D-ribose pyranase is an enzyme that interconverts the ring forms of ribose. Our target comes from Bacteroidota, and the sequence may cover just one domain.

Target: MGHRNWIVIADKAFPEQNAAGIEVINTNENLLPVLKYVFQQLNSSGHVKPIVYQDKELQFITESQAKGVTSFRIESEKLMKMGKTNLELQPQSILHDSVFTKLDEASKLFKIVVLKTNETIPYTSVFLQLDCSYWNAEKEKQLREKMKSQK

Starting design, an 89-residue minibinder: GSDDDEDRDEREKAFRRAAIKLIIRFIIRMDAIQDEFEEMMFEERERNGRDDKDDDEYRRELREFFRRALKEMEENFREAIRRMREMAN

Predicted starting complex, target first:
């Protein structure tokens, strides 16, 4: 269960946040360059394993509704699959309201840093939960294999 | 002139990138320390196999020590953000 801090790379439509656990910083940059920079910083910290969320609604926006959305989806997917971080990041596409429920709960106990960007396409925000990995599926698998081999 | 305006814009962008880098490093380091603490608590429990009473007292003392360390780091994180906002204005 992740009791961790979050980094949000937010589009321009991201709502104003006043909760004490949320820190908002204006980057004055486009979203994808900021996302790339954040992934580069995560690479320098081999101990952090983020869970990546994206708004499910993004999949349903058409080019006629928001010019550039097709290119955005392609380029964001490329960033998440690039091996420069030695992490293969597979985003979880969940409903916008579900992501904000998670953020609201997290803001009560943890820090959330929102990096606001100039991105005007809605539902393009990327949410990074810096997961607690003291015990994970890989460690559980290794434990169980060790138990089998030792009688 | 216009070159001066462009140079100022590039300097402001570089400053904001550096400030963002520092803030991200603080938040990532806080997560890494918490993750290491939780790993240490799990490993100590597996290694010792002690009864619940002794294990609870040891874990309580270790949690308190770690809680103080995280509180101090969070205070430093908040101060760094405050100072960067002042410098950006």
């Amino acid at each position: 269960m992740g009791h961790r801090n979050w980094i949000v790379i937010a589009d321009k439509a991201f709502p104003e946040q006043n909760a004490a656990g949320i820190e908002v910083i204006n980057t004055n940059e486009n979203l994808l360059p900021v996302l790339k920079y954040v992934f580069q910083q995560l690479n320098s910290s081999g101990h952090v394993k983020p869970i990546v969320y994206q708004d499910k609604e993004l999949q349903f926006i058409t080019e006629s509704q928001a010019k550039g959305v097709t290119s955005f989806r392609i380029e964001s997917e490329k960033l998440m699959k690039m091996g420069k971080t030695n992490l293969e990041l597979q985003p979880q596409s969940i409903l916008h309201d579900s992501v904000f429920t998670k953020l609201d709960e997290a803001s009560k106990l943890f820090k959330i840093v929102v990096l606001k960007t100039n991105e005007t396409i809605p539902y393009t925000s990327v949410f990074l939960q810096l997961d607690c990995s003291y015990w994970n599926a890989e460690k559980e698998k290794q434990l169980r294999e060790k138990m089998k081999s030792q009688k | 002139g216009s070159d001066d305006d462009e140079d100022r814009d590039e300097r402001e962008k570089a400053f904001r990138r550096a400030a963002i880098k520092l803030i991200i490093r603080f938040i990532i380091r806080m997560d890494a320390i918490q993750d290491e603490f939780e790993e240490m608590m799990f490993e100590e429990r597996e290694r010792n196999g002690r009864d619940d009473k002794d294990d609870d007292e040891y874990r309580r003392e270790l949690r308190e020590f770690f809680r103080r360390a995280l509180k101090e780091m969070e205070e430093n994180f908040r101060e760094a953000i405050r100072r960067m906002r002042e410098m950006a204005n």

The site combines a helix bearing Tyr37, Val38 and Gln41, strands bearing Ile7, Ile25, Lys111 and Val113, and loops around Asn5 and Cys132. The binder meets it mainly with its first helix, with some contacts from its second.

All structures and binding outcomes here are predicted by computation, not measured. Each mutant is made from the template, the best design so far. Mutations always name binder residues, and the partners they touch belong to the target.

## Mutant 1: Phe26Tyr/Asp31Gln/Asp55Phe

Binder Asp31 lies against target Arg4 and hydrogen-bonds to Asn5, while Phe26 and Asp55 have no stable partners. Set against the starting design, this mutant shows far superior predicted binding and becomes the template.

Gln31 keeps the Asn5 bonds, adds bonding to the His3 backbone, and reaches Val48, Leu130 and Asp131. Tyr26 and Phe55 make no lasting contact. The longer, neutral amide plausibly explains the gain, though it is not tested alone.

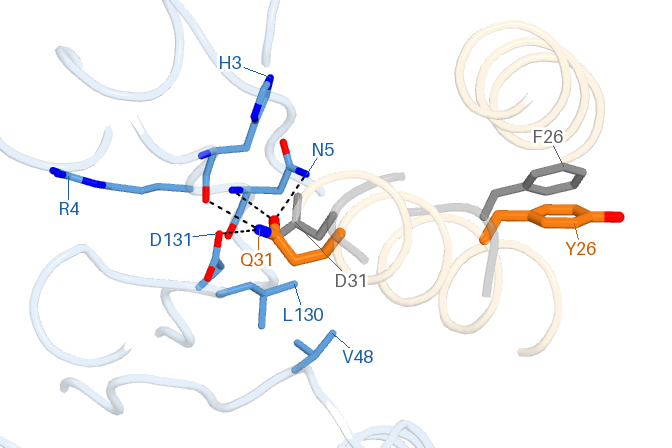
Asp31Gln and Phe26Tyr near target His3, Asn5 and Val48, with old side chains gray, new ones orange and target residues blue. Each close-up shows one of several predicted models, with close polar atoms joined by dashes; a bond that most other predictions lack is treated as absent in the text.

## Mutant 2: Gln31Ile/Phe42Lys

Binder Gln31 bonds to target His3 and Asn5, and Phe42 rests on Glu140 and Leu143. These mutations shift predicted binding very unfavorably, so the template stays.

No reliable complex emerges. Isoleucine's side chain cannot hydrogen-bond, a likely cost, although Lys42 may contribute.

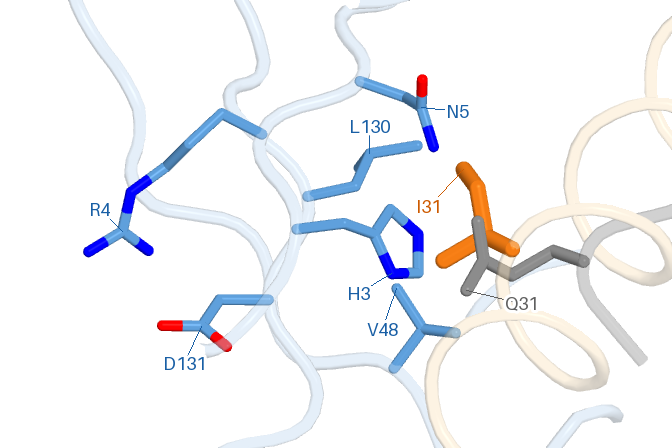
Gln31Ile beside target His3, Asn5, Val48 and Leu130.

## Mutant 3: Ile20Leu/Ile24Val

In the template, Ile20 touches target Thr27, and Ile24 touches Tyr37, Val38, Gln41 and Leu115. For this binder, the pair is predicted to help binding, and it is carried forward.

Leu20 now meets Val34, Tyr37 and Leu115, while the smaller Val24 keeps Tyr37 and Gln41. These neighbors, one helical turn apart, may share the hydrophobic surface more comfortably.

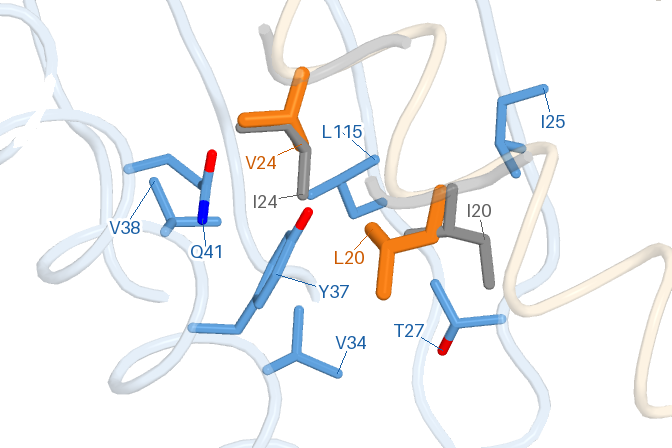
Ile24Val and Ile20Leu among target Val34, Tyr37, Gln41 and Leu115.

## Mutant 4: Phe42Leu/Arg78Lys

Binder Phe42 now leans on target Trp135. Arg78, on the second helix, forms a salt bridge with Glu23 but sits near the like-charged Lys111. With both mutations, the design is predicted to bind much like the template, which we keep.

Leu42 loses contact and Lys78 only grazes Glu23, suggesting that neither original interaction contributes much.

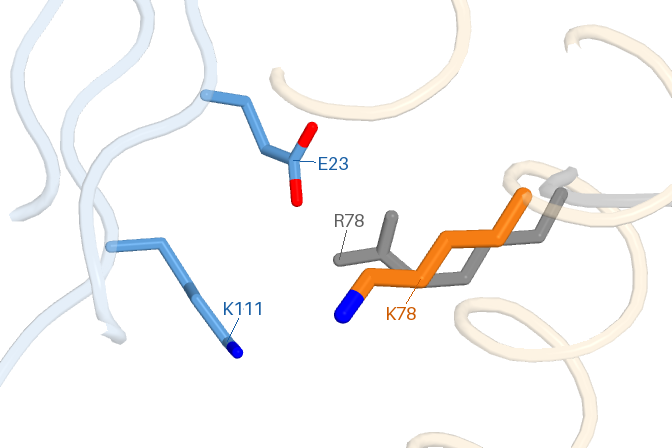
Arg78Lys near target Glu23 and Lys111.

## Mutant 5: Lys21Leu/Glu38Trp/Arg78Asn

Binder Lys21 touches target Tyr37, Glu38 touches Gly2, and Arg78 pairs with Glu23. The mutant's computed binding is far inferior to the template's, and it is dropped.

Leu21 still meets Tyr37, Trp38 lies against His3, and Asn78 has no partner. Binder Leu20 and Ile23 also lose some packing. Bulky tryptophan may disturb the fit, but the contacts do not single out a cause.

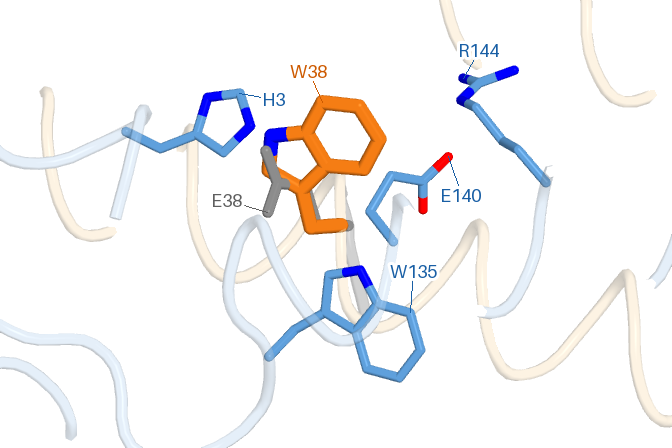
Glu38Trp near target His3 and Trp135, with the old binder overlaid on the new pose.

## Mutant 6: Gln31Val/Asp35Ile

Binder Gln31 bonds to the target's N-terminal loop, and Asp35 touches Cys132. Placed in the template, these mutations move predicted binding sharply downward and are discarded.

The binder cannot be placed with confidence. Both new side chains are branched and nonpolar, probably a poor match for loops offering backbone hydrogen bonds.

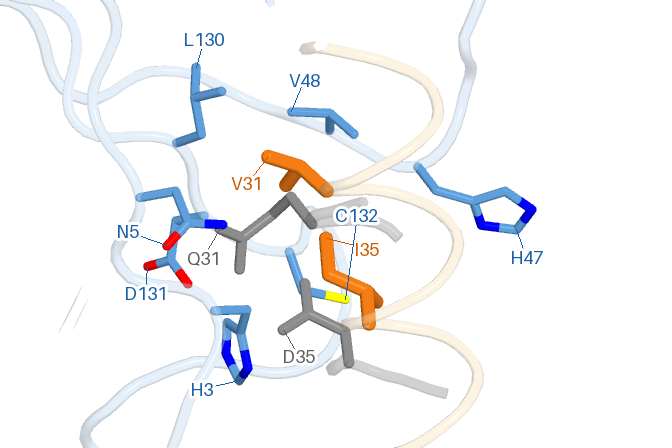
Gln31Val and Asp35Ile near target Asn5, Val48 and Cys132.

## Mutant 7: Leu20Glu/Gln31His

Binder Leu20 sits on target Val34, Tyr37 and Leu115, while Gln31 holds His3 and Asn5. This pair is predicted to hinder binding severely, and the template stands.

The pose becomes uncertain. Glutamate brings charge to a hydrophobic patch, and histidine's rigid ring may not reproduce glutamine's bonds. Either could be responsible.

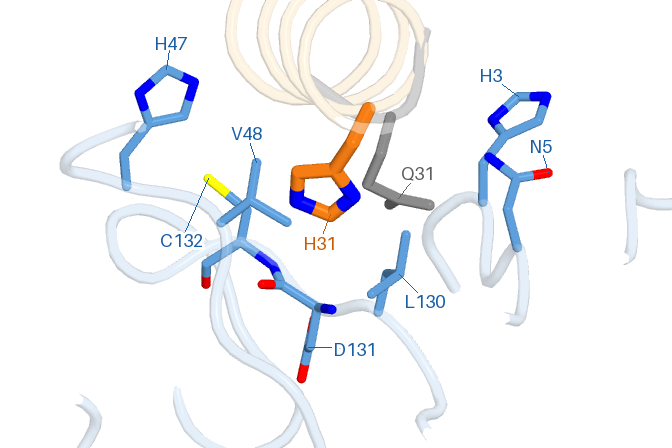
Gln31His near target His3, Asn5 and Val48, with the mutant overlaid on the template's pose.

## Mutant 8: Lys21Gln/Ile27Asp/Gln31Glu

Binder Lys21 touches target Tyr37, Ile27 covers Asn5, Ile7, Lys111 and Val113, and Gln31 bonds to His3 and Asn5. Carrying these mutations, the design is expected to be a far weaker binder, and we set it aside.

No dependable pose results. Burying Asp27 against hydrophobic strand residues is probably costly, and Glu31 has glutamine's length without its hydrogen-bond donor.

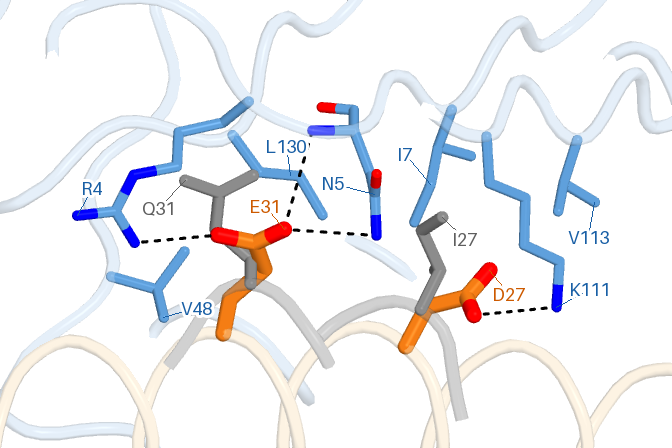
Gln31Glu and Ile27Asp near target Asn5, Ile7, Lys111 and Val113.

## Mutant 9: Ile27Thr/Ile28Asp/Gln31Asn

Binder Ile27 lies on the target's strands, Ile28 on Gln41, Leu42 and Val48, and Gln31 beside Asn5. Compared with the template, this mutant proves far inferior in modelled binding and is not kept.

Its placement is again unresolved. Polar replacements for the isoleucines likely weaken hydrophobic packing, and asparagine offers glutamine's amide with less reach.

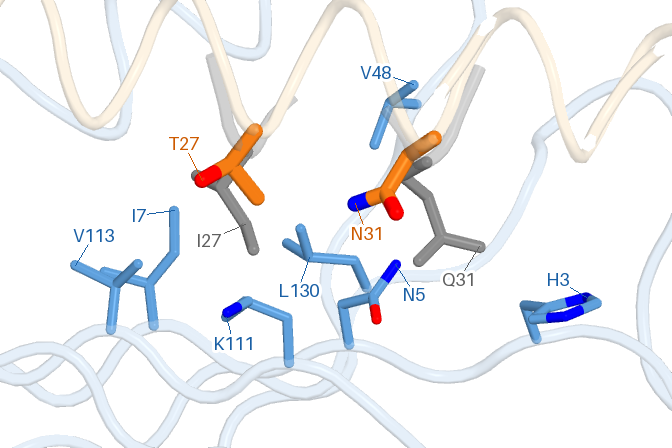
Gln31Asn and Ile27Thr near target Asn5, Ile7 and Val113, with the mutant overlaid on the template's pose.

## Mutant 10: Ile23Trp/Ile27Met

Binder Ile23 touches target Glu23, Ile25 and Val113, next to Ile27 on the same strand surface. Together the mutations shift predicted binding favorably, giving a new template.

Trp23 keeps the same partners, and Met27 retains Ile7, Lys111 and Val113 while releasing Asn5. Binder Val24 also gains Val38. A broad ring beside a flexible side chain may cover the strands better, though we cannot divide the credit.

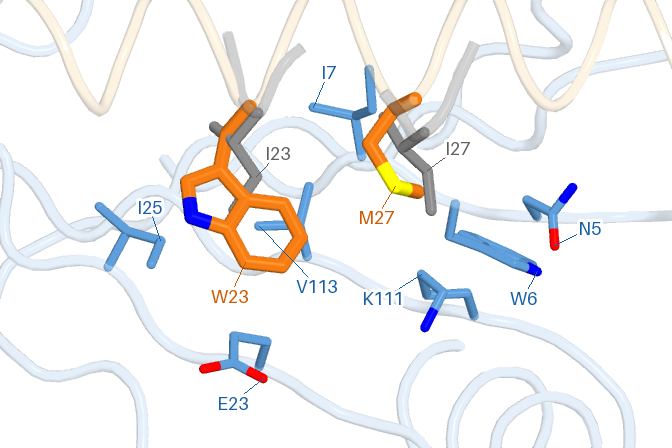
Ile27Met and Ile23Trp over target Ile7, Glu23, Ile25 and Val113.

## Mutant 11: Leu20Met/Ile28Phe/Gln31Leu

Binder Leu20 touches target Val34 and Leu115, Ile28 touches Gln41, Leu42 and Val48, and Gln31 bonds to His3 and Asn5. In the prediction, this combination greatly hinders binding, so it is left behind.

Met20 reaches Thr27, Tyr37 and Leu115, and Phe28 adds Ile7 and Val38. Leu31 still touches Val48 and Leu130, but the hydrogen bonds at this position vanish, as does binder Gln34's bond to Asn5. Extra packing apparently cannot replace that polar network, though Phe28 might also crowd the site.

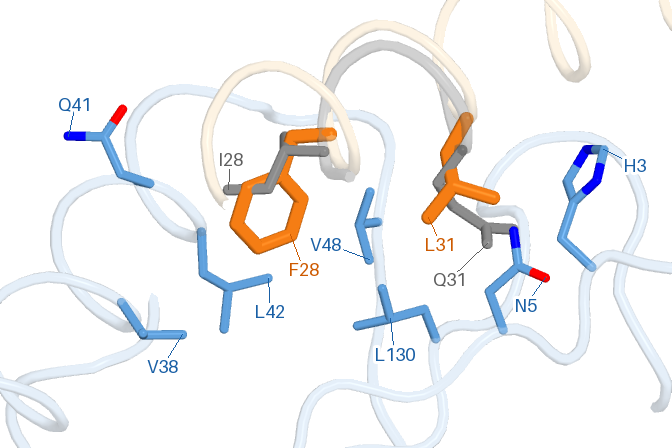
Ile28Phe and Gln31Leu among target Asn5, Val38, Leu42 and Val48.

## Mutant 12: Glu39Met/Ile81Leu

Binder Glu39 rests on target Tyr134, and Ile81 has no regular partner. The resulting design is predicted to bind about as well as the template, which remains.

Met39 keeps Tyr134 and Leu81 stays out of contact, so the charge at position 39 seems dispensable.

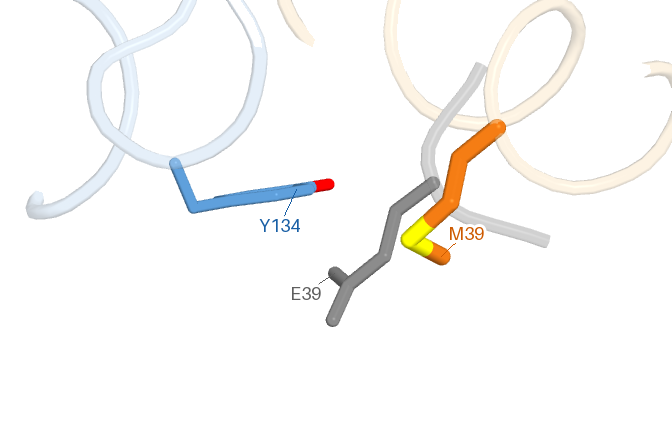
Glu39Met beside target Tyr134.

## Mutant 13: Gln34Ile/Glu38Leu

Binder Gln34 touches target His3 and hydrogen-bonds to Asn5, while Glu38 skims the first residues of the target chain. Against the template, this mutant's predicted binding is inferior, and it is not adopted.

Ile34 keeps His3 but cannot bond to Asn5, and Leu38 only brushes Met1. The lost bond is a plausible cause, although Leu38 may share the blame.

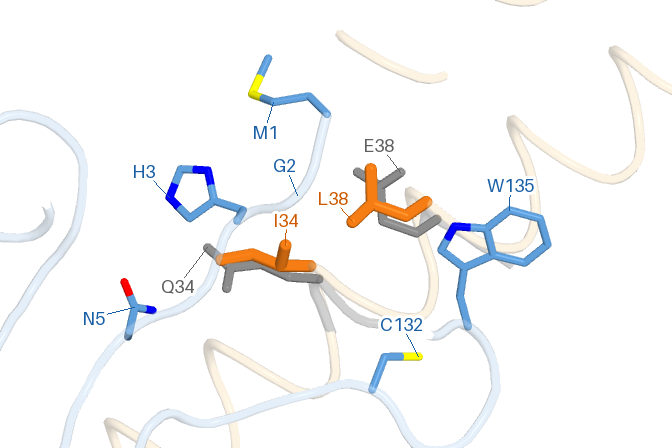
Glu38Leu and Gln34Ile near target Met1, His3 and Asn5.

## Mutant 14: Asp35Asn/Phe42Tyr

Binder Asp35 touches target Cys132, and Phe42 touches Trp135. These mutations leave predicted binding about where it was, and the template is unchanged.

Asn35 adds backbone hydrogen bonds to His47 and Asp131, while Tyr42 moves to Tyr134. The new bonds may merely replace bonds to water, yielding little net gain.

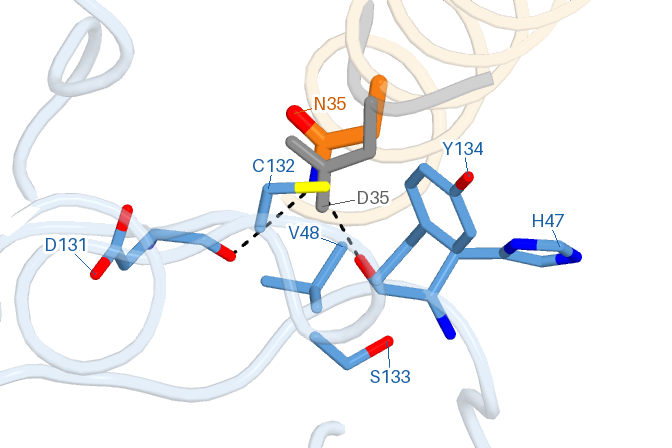
Asp35Asn near target His47, Asp131 and Cys132.

## Mutant 15: Glu39Met/Phe42Tyr

Binder Glu39 and Phe42 lie against target Tyr134 and Trp135, respectively. This pairing is neutral for computed binding, so we retain the template.

Met39 touches both aromatic rings, and Tyr42 hydrogen-bonds to Arg144. This edge of the interface appears to accept different contacts without rewarding them.

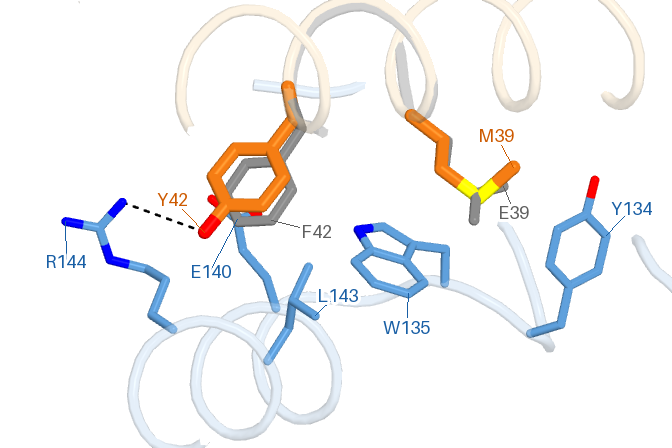
Phe42Tyr and Glu39Met near target Tyr134, Trp135 and Arg144, with the old binder overlaid on the new pose.

## Mutant 16: Arg17Ser/Phe42Ala

Binder Arg17 forms a salt bridge with target Glu29, and Phe42 leans on Trp135. With both shortened, the binder is expected to perform no differently from the template, which stays.

Neither Ser17 nor Ala42 holds a partner. The lost contacts lie at opposite ends of the interface and probably carry little weight.

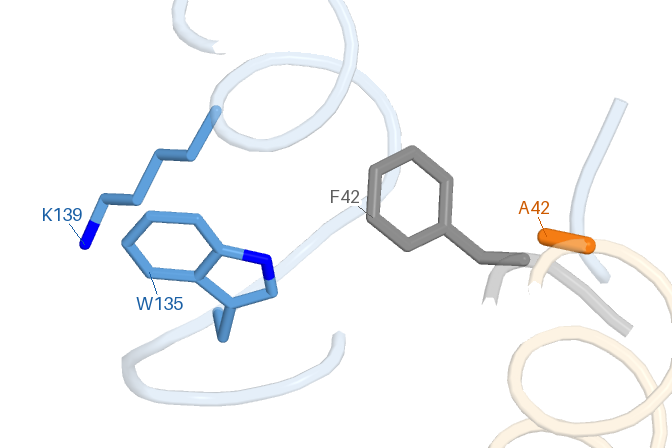
Phe42Ala near target Trp135 and Lys139.

## Mutant 17: Gly1His/Asp35Asn

Binder Gly1 has no stable target contact, and Asp35 touches Cys132. The mutant's predicted binding is essentially indistinguishable from the template's, and it is not carried forward.

His1 finds no partner, Asn35 again bonds to the His47 and Asp131 backbone, and binder Glu38 gains bonding to the His3 backbone. As in mutant 14, added hydrogen bonds need not bring a benefit.

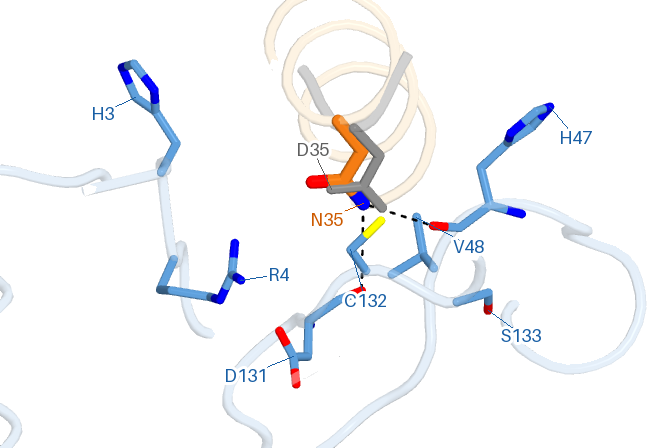
Asp35Asn near target His47, Asp131 and Cys132.

## What the target asks of a binder

The best design overall is mutant 10, with far better predicted binding than the start. It carries Ile20Leu/Ile23Trp/Ile24Val/Phe26Tyr/Ile27Met/Asp31Gln/Asp55Phe.

Final design: GSDDDEDRDEREKAFRRAALKLWVRYMIRMQAIQDEFEEMMFEERERNGRDDKDFDEYRRELREFFRRALKEMEENFREAIRRMREMAN

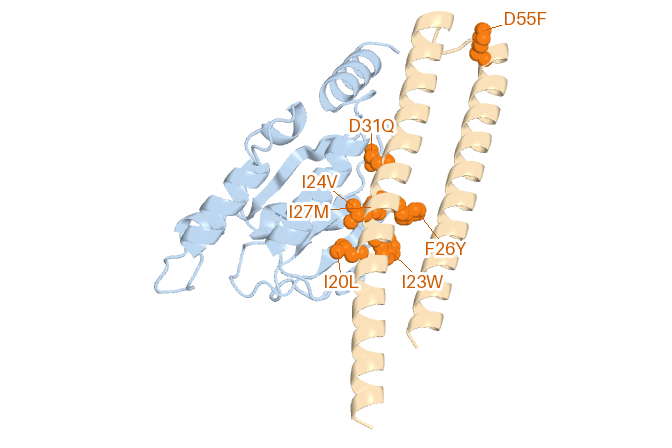
The final complex, with the target pale blue, the binder pale orange and side chains that differ from the start as orange spheres.

The predictions favor a hydrophobic stripe along the binder's first helix. Leu20 and Val24 supply modest aliphatic side chains to the target's helix, Trp23 and Met27 cover its strands, and Ile28 meets Leu42 and Val48. Mutants that put acidic residues into this stripe fare very poorly.

Beyond the stripe, they favor glutamine at binder positions 31 and 34, bonding to the loop around target Asn5. Gln31 appears to need both its reach and its neutral amide. Every mutant replacing it ranks far lower, although each also carries other mutations.

Binder positions 17, 39 and 42 tolerate the changes tried, as do asparagine at 35 and lysine at 78, without predicted gain. The models argue against charge within the stripe, against trading the glutamines' hydrogen bonds for nonpolar packing and, more tentatively, against large hydrophobic residues at position 38.